# Editing a minibinder against a Sphingobacterium XRE-family regulator

A phenylalanine on one of the target's helices was the most distinctive residue of this site, touched by side chains from both the first and third helices of the starting binder. The target was a Sphingobacterium transcriptional regulator with an XRE-family helix-turn-helix domain, possibly represented here by a single domain, and the binder had 68 residues.

Target sequence: MTHYSDIELEIINISLGVTIKLKRLENNLSQLDLGNMSNTDNTIVGRIERSEHISSWLNIYKVSQELNIEFSSLFILKKEIEILKMIDNCLVIEKRLTKEKQSFYNSLKIRIQNLFIELKSANEKPKNIEL

Starting binder: SEEEEAERKESERAVVAFMEATDDVNDAAEIERIYEELRAKYPNAKLLRPAYLFMLYILRKEQKRAAQ

The predicted pose of the binder on its target:
Amino acid sequence: MTHYSDIELEIINISLGVTIKLKRLENNLSQLDLGNMSNTDNTIVGRIERSEHISSWLNIYKVSQELNIEFSSLFILKKEIEILKMIDNCLVIEKRLTKEKQSFYNSLKIRIQNLFIELKSANEKPKNIEL
Amino acid sequence: SEEEEAERKESERAVVAFMEATDDVNDAAEIERIYEELRAKYPNAKLLRPAYLFMLYILRKEQKRAAQ
């Protein structure tokens, strides 16, 4: 079976959370607002957006439907520039950009950059070169 | 284009069906059986495989966390 690498899947995990966060912010909704609209706890909305591990697809689906996100599109492996742009758009829209939020977005950008460095490095390494 | 839109709609149907069918399923072998059935039913759904691989990734991470 052909696999996405764990690096690629973690990138998808992060981009899924950022996509949901960006759409929520674009609609001028709090996590509580979105939670109420999707019949989902607001702390679960936050966990989805932060790409924290969540065992239930149902919450991701319900939230995506309230935001008019095509659910299957959340599983696309996006380019680095697209993900970084989404993070920057979140930063621009944030109404109360606390130090904690700034730190979160900065750390997320660094993590995305590092994941793509790792992905590029893995693709450039010779495989099955003599031992 | 019309073909891109058709593939997008097929992917949406396949991914939703996959996620519904794997609700409460924690066995990777059963998830694979469900994936293979849906792949046959939706042969043009390009996003079904990414969704399947992501589900396995989430399951793998969940099992690793529970073992700690």

All structures were computed, and the binding outcomes drawn from them are predictions rather than measurements. Each variant was made from the running best, initially the starting binder, and compared with it. Edits always refer to binder residues.

## Ala51Glu

The Ala51Glu variant was predicted to be a weaker binder than the running best. Ala51, in helix 3, had packed against the target's Phe75, and with glutamate the complex could not be modelled reliably. A larger, charged side chain was probably hard to accommodate against that ring.

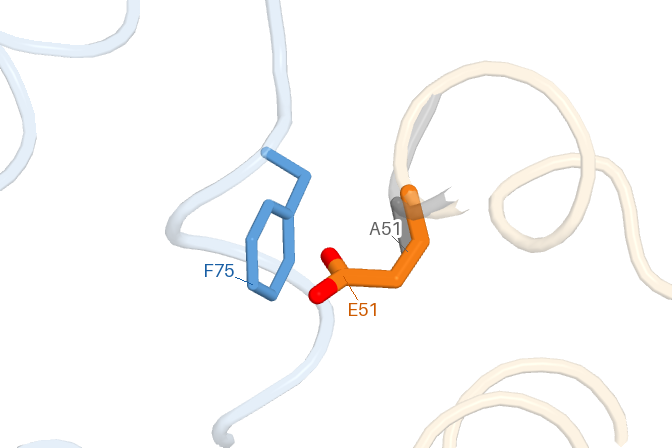
Ala51Glu laid onto the earlier pose beside target Phe75, with the old side chain gray, the new one orange and target residues blue. Throughout, dashed lines are the polar contacts of just the one model drawn; the text goes by what most predictions agree on, which may be fewer bonds.

## Val16Trp

For Val16Trp, the predicted consequence was a loss of binding. Val16, in helix 1, had rested against the target's Tyr61 and Phe71. The variant had no dependable pose, suggesting that tryptophan, although also hydrophobic, was too bulky there.

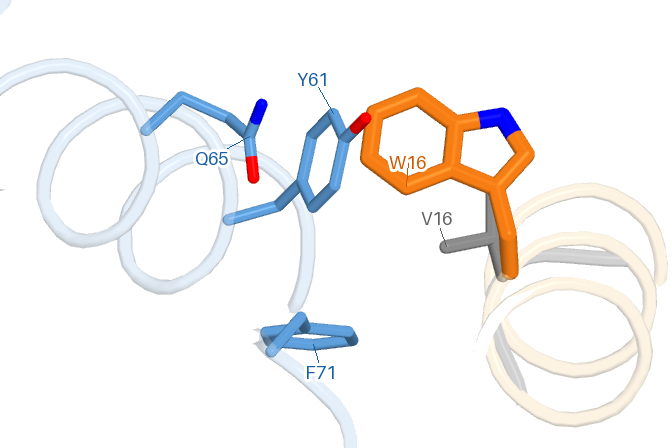
Val16Trp laid onto the earlier pose, with target Tyr61, Gln65 and Phe71.

## Pro50Phe

Carrying Pro50Phe, the binder formed a predicted interaction that roughly matched that of the running best. Pro50, in helix 3, had touched the target's Tyr4, while phenylalanine also reached Leu9, Ile12 and Phe75. However, binder Val15 lost contact with target Phe75, and binder Leu47 with target Ile76, perhaps cancelling the gain. The proline stayed.

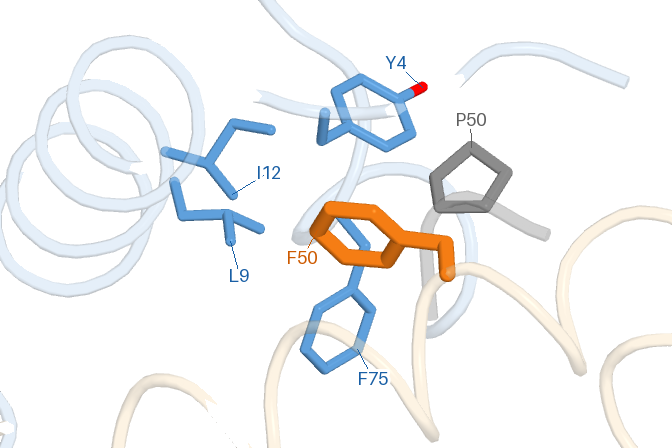
Pro50Phe with target Tyr4, Leu9, Ile12 and Phe75.

## Pro50Met

Pro50Met tended to leave predicted binding alone. The flexible methionine kept proline's contact with the target's Tyr4 and added Ile12 and Phe75, while binder Glu62 stopped packing on target His53. Extra hydrophobic contact again brought no clear benefit, and the edit was not kept.

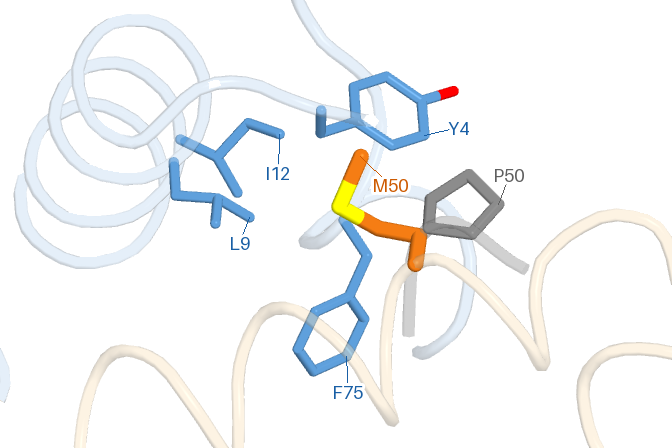
Pro50Met with target Tyr4, Leu9, Ile12 and Phe75.

## Phe54Glu

Following Phe54Glu, the complex was predicted to be less stable. Phe54, in helix 3, had lain against the target's Leu9, Ile12, Asn13, Leu16 and Phe75. No reliable pose emerged with glutamate, which presumably left this largely nonpolar patch poorly filled and facing a charge.

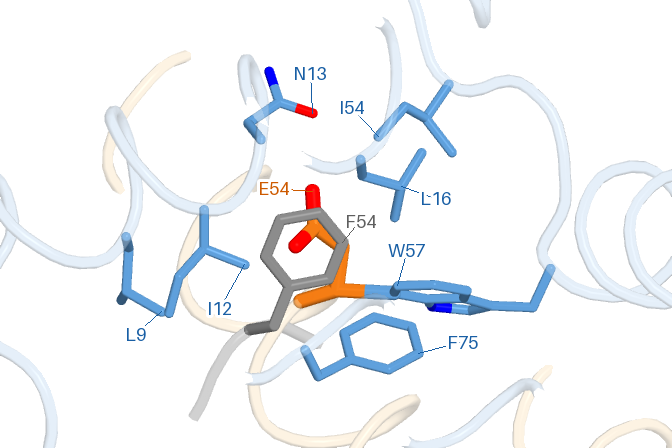
Phe54Glu with target Leu9, Ile12, Asn13, Leu16, Ile54, Trp57 and Phe75.

## Glu12Phe

Per the model, binding after Glu12Phe moved downward. Glu12, in helix 1, had packed on the target's Glu70 and Phe71, close to the like charge of Glu70. It had also hydrogen-bonded to Ser72 and to the backbone of Phe71 and Ser72. Phenylalanine's ring cannot make those bonds, which may explain why the variant's placement was uncertain.

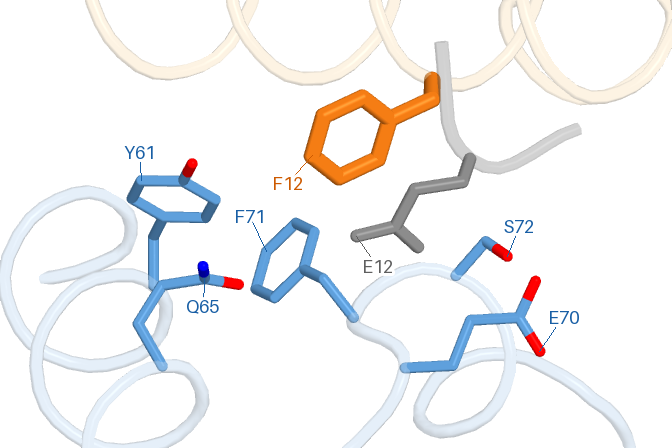
Glu12Phe with target Tyr61, Gln65, Glu70, Phe71 and Ser72.

## Ile58Asp

The Ile58Asp variant was about level with the running best in predicted binding. Ile58, in helix 3, had only grazed the target's His53 and Ile54. Aspartate made a hydrogen bond to target Trp57, while binder Glu62 lost its packing on His53. The position appeared tolerant, and isoleucine was retained.

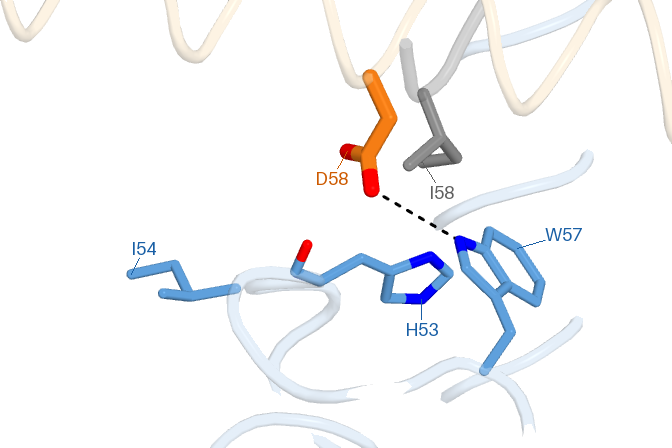
Ile58Asp with target His53, Ile54 and Trp57.

## Glu20Gln and Tyr57Arg

Together, Glu20Gln and Tyr57Arg brought a predicted loss of binding. Glu20, in helix 1, had no lasting target contact. Tyr57, in helix 3, had packed along the target's Asp6, Leu9 and Glu10 and hydrogen-bonded to Glu10. The variant could not be placed with confidence. Losing the ring was a plausible cause, but the two edits were not separated.

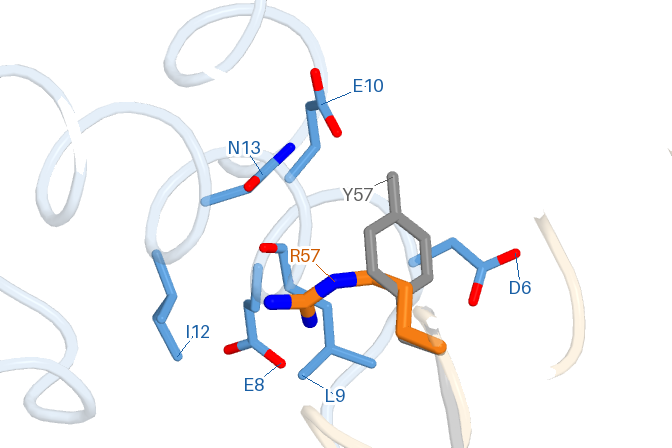
Tyr57Arg laid onto the earlier pose, with target Asp6, Glu8, Leu9, Glu10, Ile12 and Asn13.

## Asp23Ile and Ala51Trp

Carrying Asp23Ile and Ala51Trp, the binder had a weaker predicted interaction than the running best. Asp23, in a loop, had made no consistent contact, whereas Ala51 had sat against the target's Phe75. The resulting pose was unreliable. Tryptophan may have crowded the alanine's space, as glutamate may have done, though the loop edit could also have contributed.

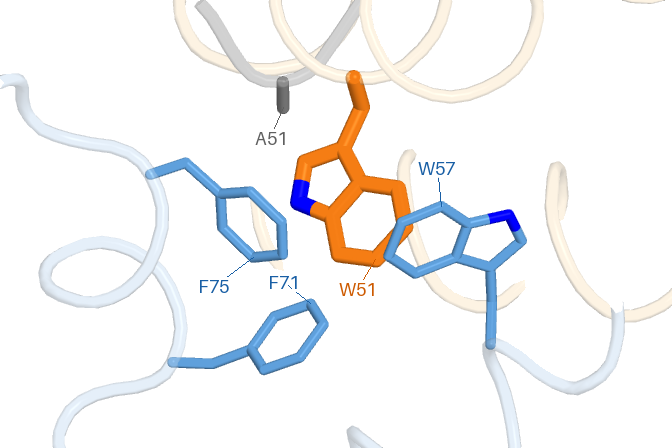
Ala51Trp with target Trp57, Phe71 and Phe75.

## Arg8Met and Val15Lys

The pairing of Arg8Met and Val15Lys tended to worsen predicted binding. In helix 1, Arg8 had formed a salt bridge with the target's Glu70, and Val15 had packed on Phe71, Ser72 and Phe75. No trustworthy pose remained. Removing the charge pair or putting a charge among aromatic rings could each have been responsible.

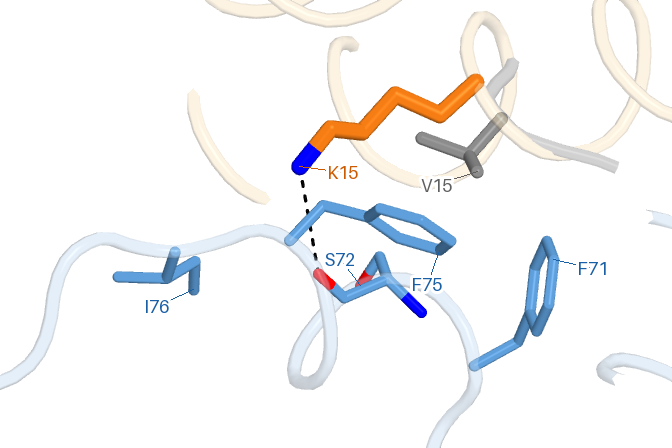
Val15Lys with target Phe71, Ser72, Phe75 and Ile76.

## Tyr57Lys

Following Tyr57Lys, the modelled complex was less stable, and its geometry was uncertain. Lysine might seem suited to the target's acidic Asp6 and Glu10, but it lacks the flat ring that had covered those residues and Leu9. This result and the earlier arginine variant suggested that positive charge could not replace tyrosine's packing and hydrogen bond.

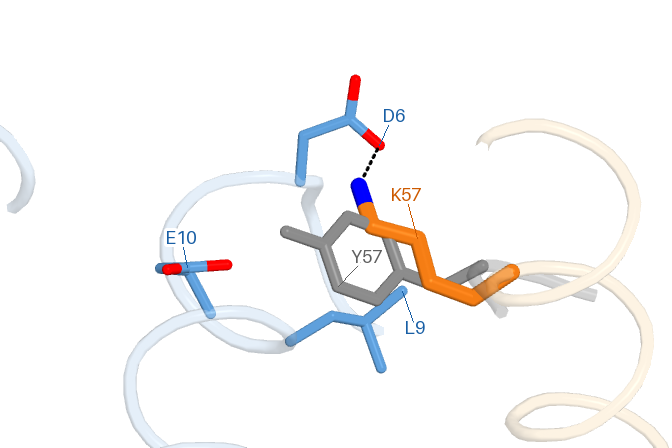
Tyr57Lys with target Asp6, Leu9 and Glu10.

## Met19Arg and Arg60Phe

Per the model, binding after Met19Arg and Arg60Phe fell sharply. Met19, in helix 1, had nestled against the target's Trp57, Phe71 and Phe75, and Arg60, in helix 3, had formed a salt bridge with Asp6. The variant had no dependable pose. It put charge into a hydrophobic cluster and removed charge beside an acid, and either or both may have mattered.

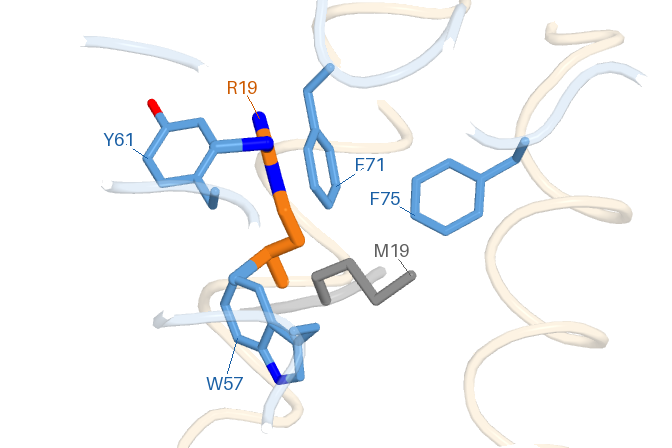
Met19Arg with target Trp57, Tyr61, Phe71 and Phe75.

## Asp23Glu and Leu59Tyr

The variant with Asp23Glu and Leu59Tyr was predicted to bind more weakly than the running best. Neither Asp23 in the loop nor Leu59 in helix 3 had touched the target consistently, and the variant gave no reliable pose. The contacts did not explain this result.

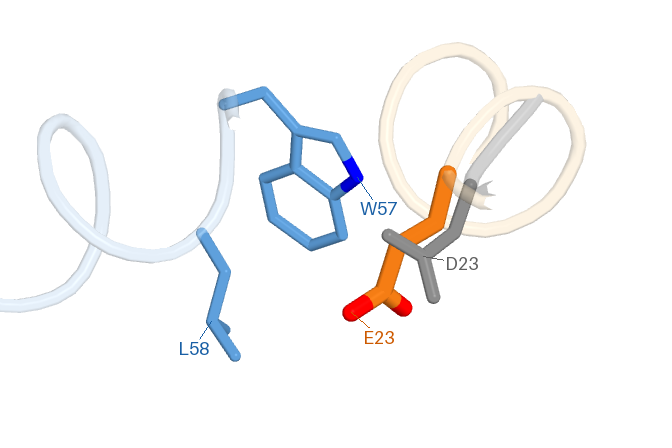
Asp23Glu laid onto the earlier pose, with target Trp57 and Leu58.

## Arg49Leu and Met55Arg

For Arg49Leu with Met55Arg, the predicted consequence was a large gain in binding. Both lay in helix 3. Arg49 had hydrogen-bonded to the backbone of the target's Thr2, whereas leucine packed on Tyr4. Met55 had no regular contact, but arginine lay against target Trp57, possibly favored by a cation–π interaction. Binder Asp23 also gained a hydrogen bond to the backbone of target Leu58, while binder Glu62 lost its packing on His53. Neither edit could be credited alone, and both were carried into the new running best.

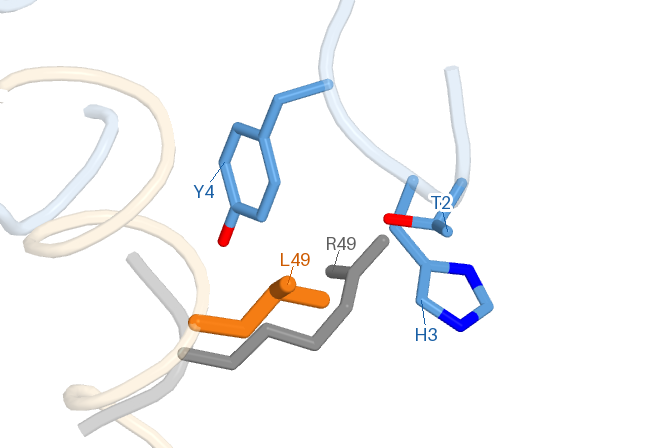
Arg49Leu with target Thr2, His3 and Tyr4.

## Glu12Gln

Carrying Glu12Gln, the binder formed a stronger predicted interaction than the running best. Glutamine kept the packing on the target's Glu70 and the hydrogen bonds to Ser72 and the backbone of Phe71 and Ser72, though it no longer packed on Phe71. Being neutral, it probably relieved repulsion from Glu70 while preserving the polar network. This variant became the running best.

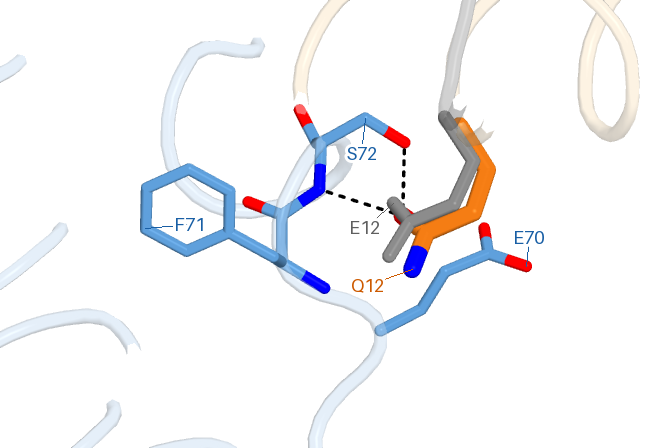
Glu12Gln with target Glu70, Phe71 and Ser72.

## Gln12Leu

Gln12Leu greatly worsened predicted binding. Leucine only brushed the target's Phe71 and made none of glutamine's hydrogen bonds. Elsewhere, binder Asp23 lost its bond to the backbone of target Leu58, and binder Leu49 and Leu53 came away from target Tyr4 and Leu9, respectively. As with phenylalanine, removing the charge was apparently not enough without the hydrogen bonds. Glutamine stayed.

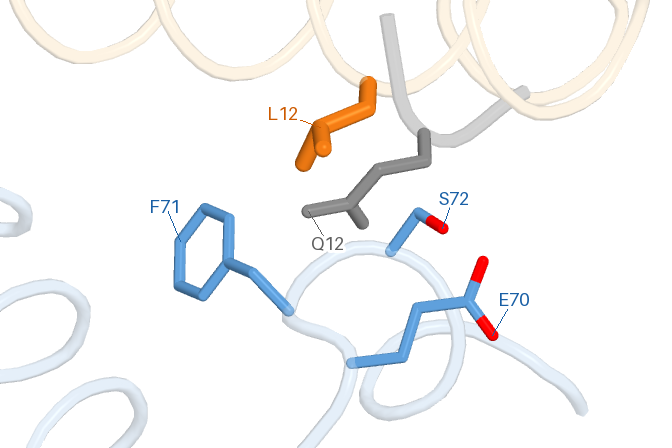
Gln12Leu with target Glu70, Phe71 and Ser72.

## The final design

The best design overall carried Glu12Gln, Arg49Leu and Met55Arg. It was predicted to bind far better than the starting binder, with a confidently modelled interface.

Final binder: SEEEEAERKESQRAVVAFMEATDDVNDAAEIERIYEELRAKYPNAKLLLPAYLFRLYILRKEQKRAAQ

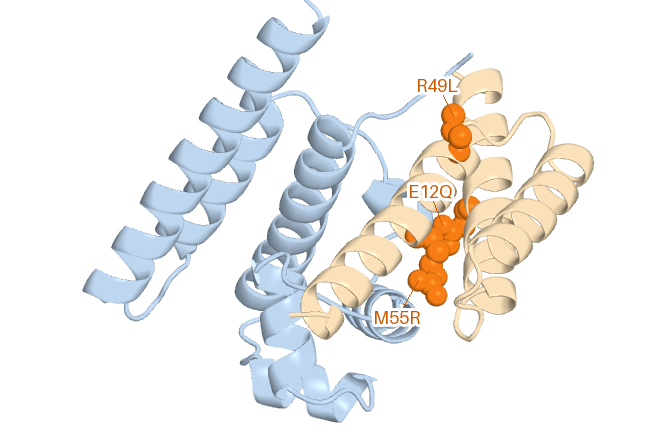
The final complex, with the target pale blue, the binder pale orange and the side chains changed from the start as orange spheres.

## What this target wants

The predictions favored nonpolar packing at the center of the site. Binder Val15, Val16 and Met19 covered the target's aromatic cluster around Phe71, a small Ala51 fitted against Phe75, and Phe54 filled the patch around Ile12 and Leu16. Variants that put charge into this core, or tryptophan at binder position 16 or 51, fared worse, although several carried a second edit.

Around the core, the predictions favored specific partners. Binder position 12 did best with neutral, hydrogen-bonding glutamine beside target Glu70, Phe71 and Ser72, and position 57 with tyrosine along target Asp6, Leu9 and Glu10. Binder Leu49 on target Tyr4 and binder Arg55 on target Trp57 were favored as a pair. Binder Arg8, Arg60 and Lys61 kept salt bridges to target Glu70, Asp6 and Glu10, respectively, though none was tested alone.

Added contacts at binder positions 50 and 58 brought no clear predicted gain. Besides disrupting the core, the changes the predictions argued against were a hydrophobic side chain at binder position 12 and a flexible cation in place of the ring at 57.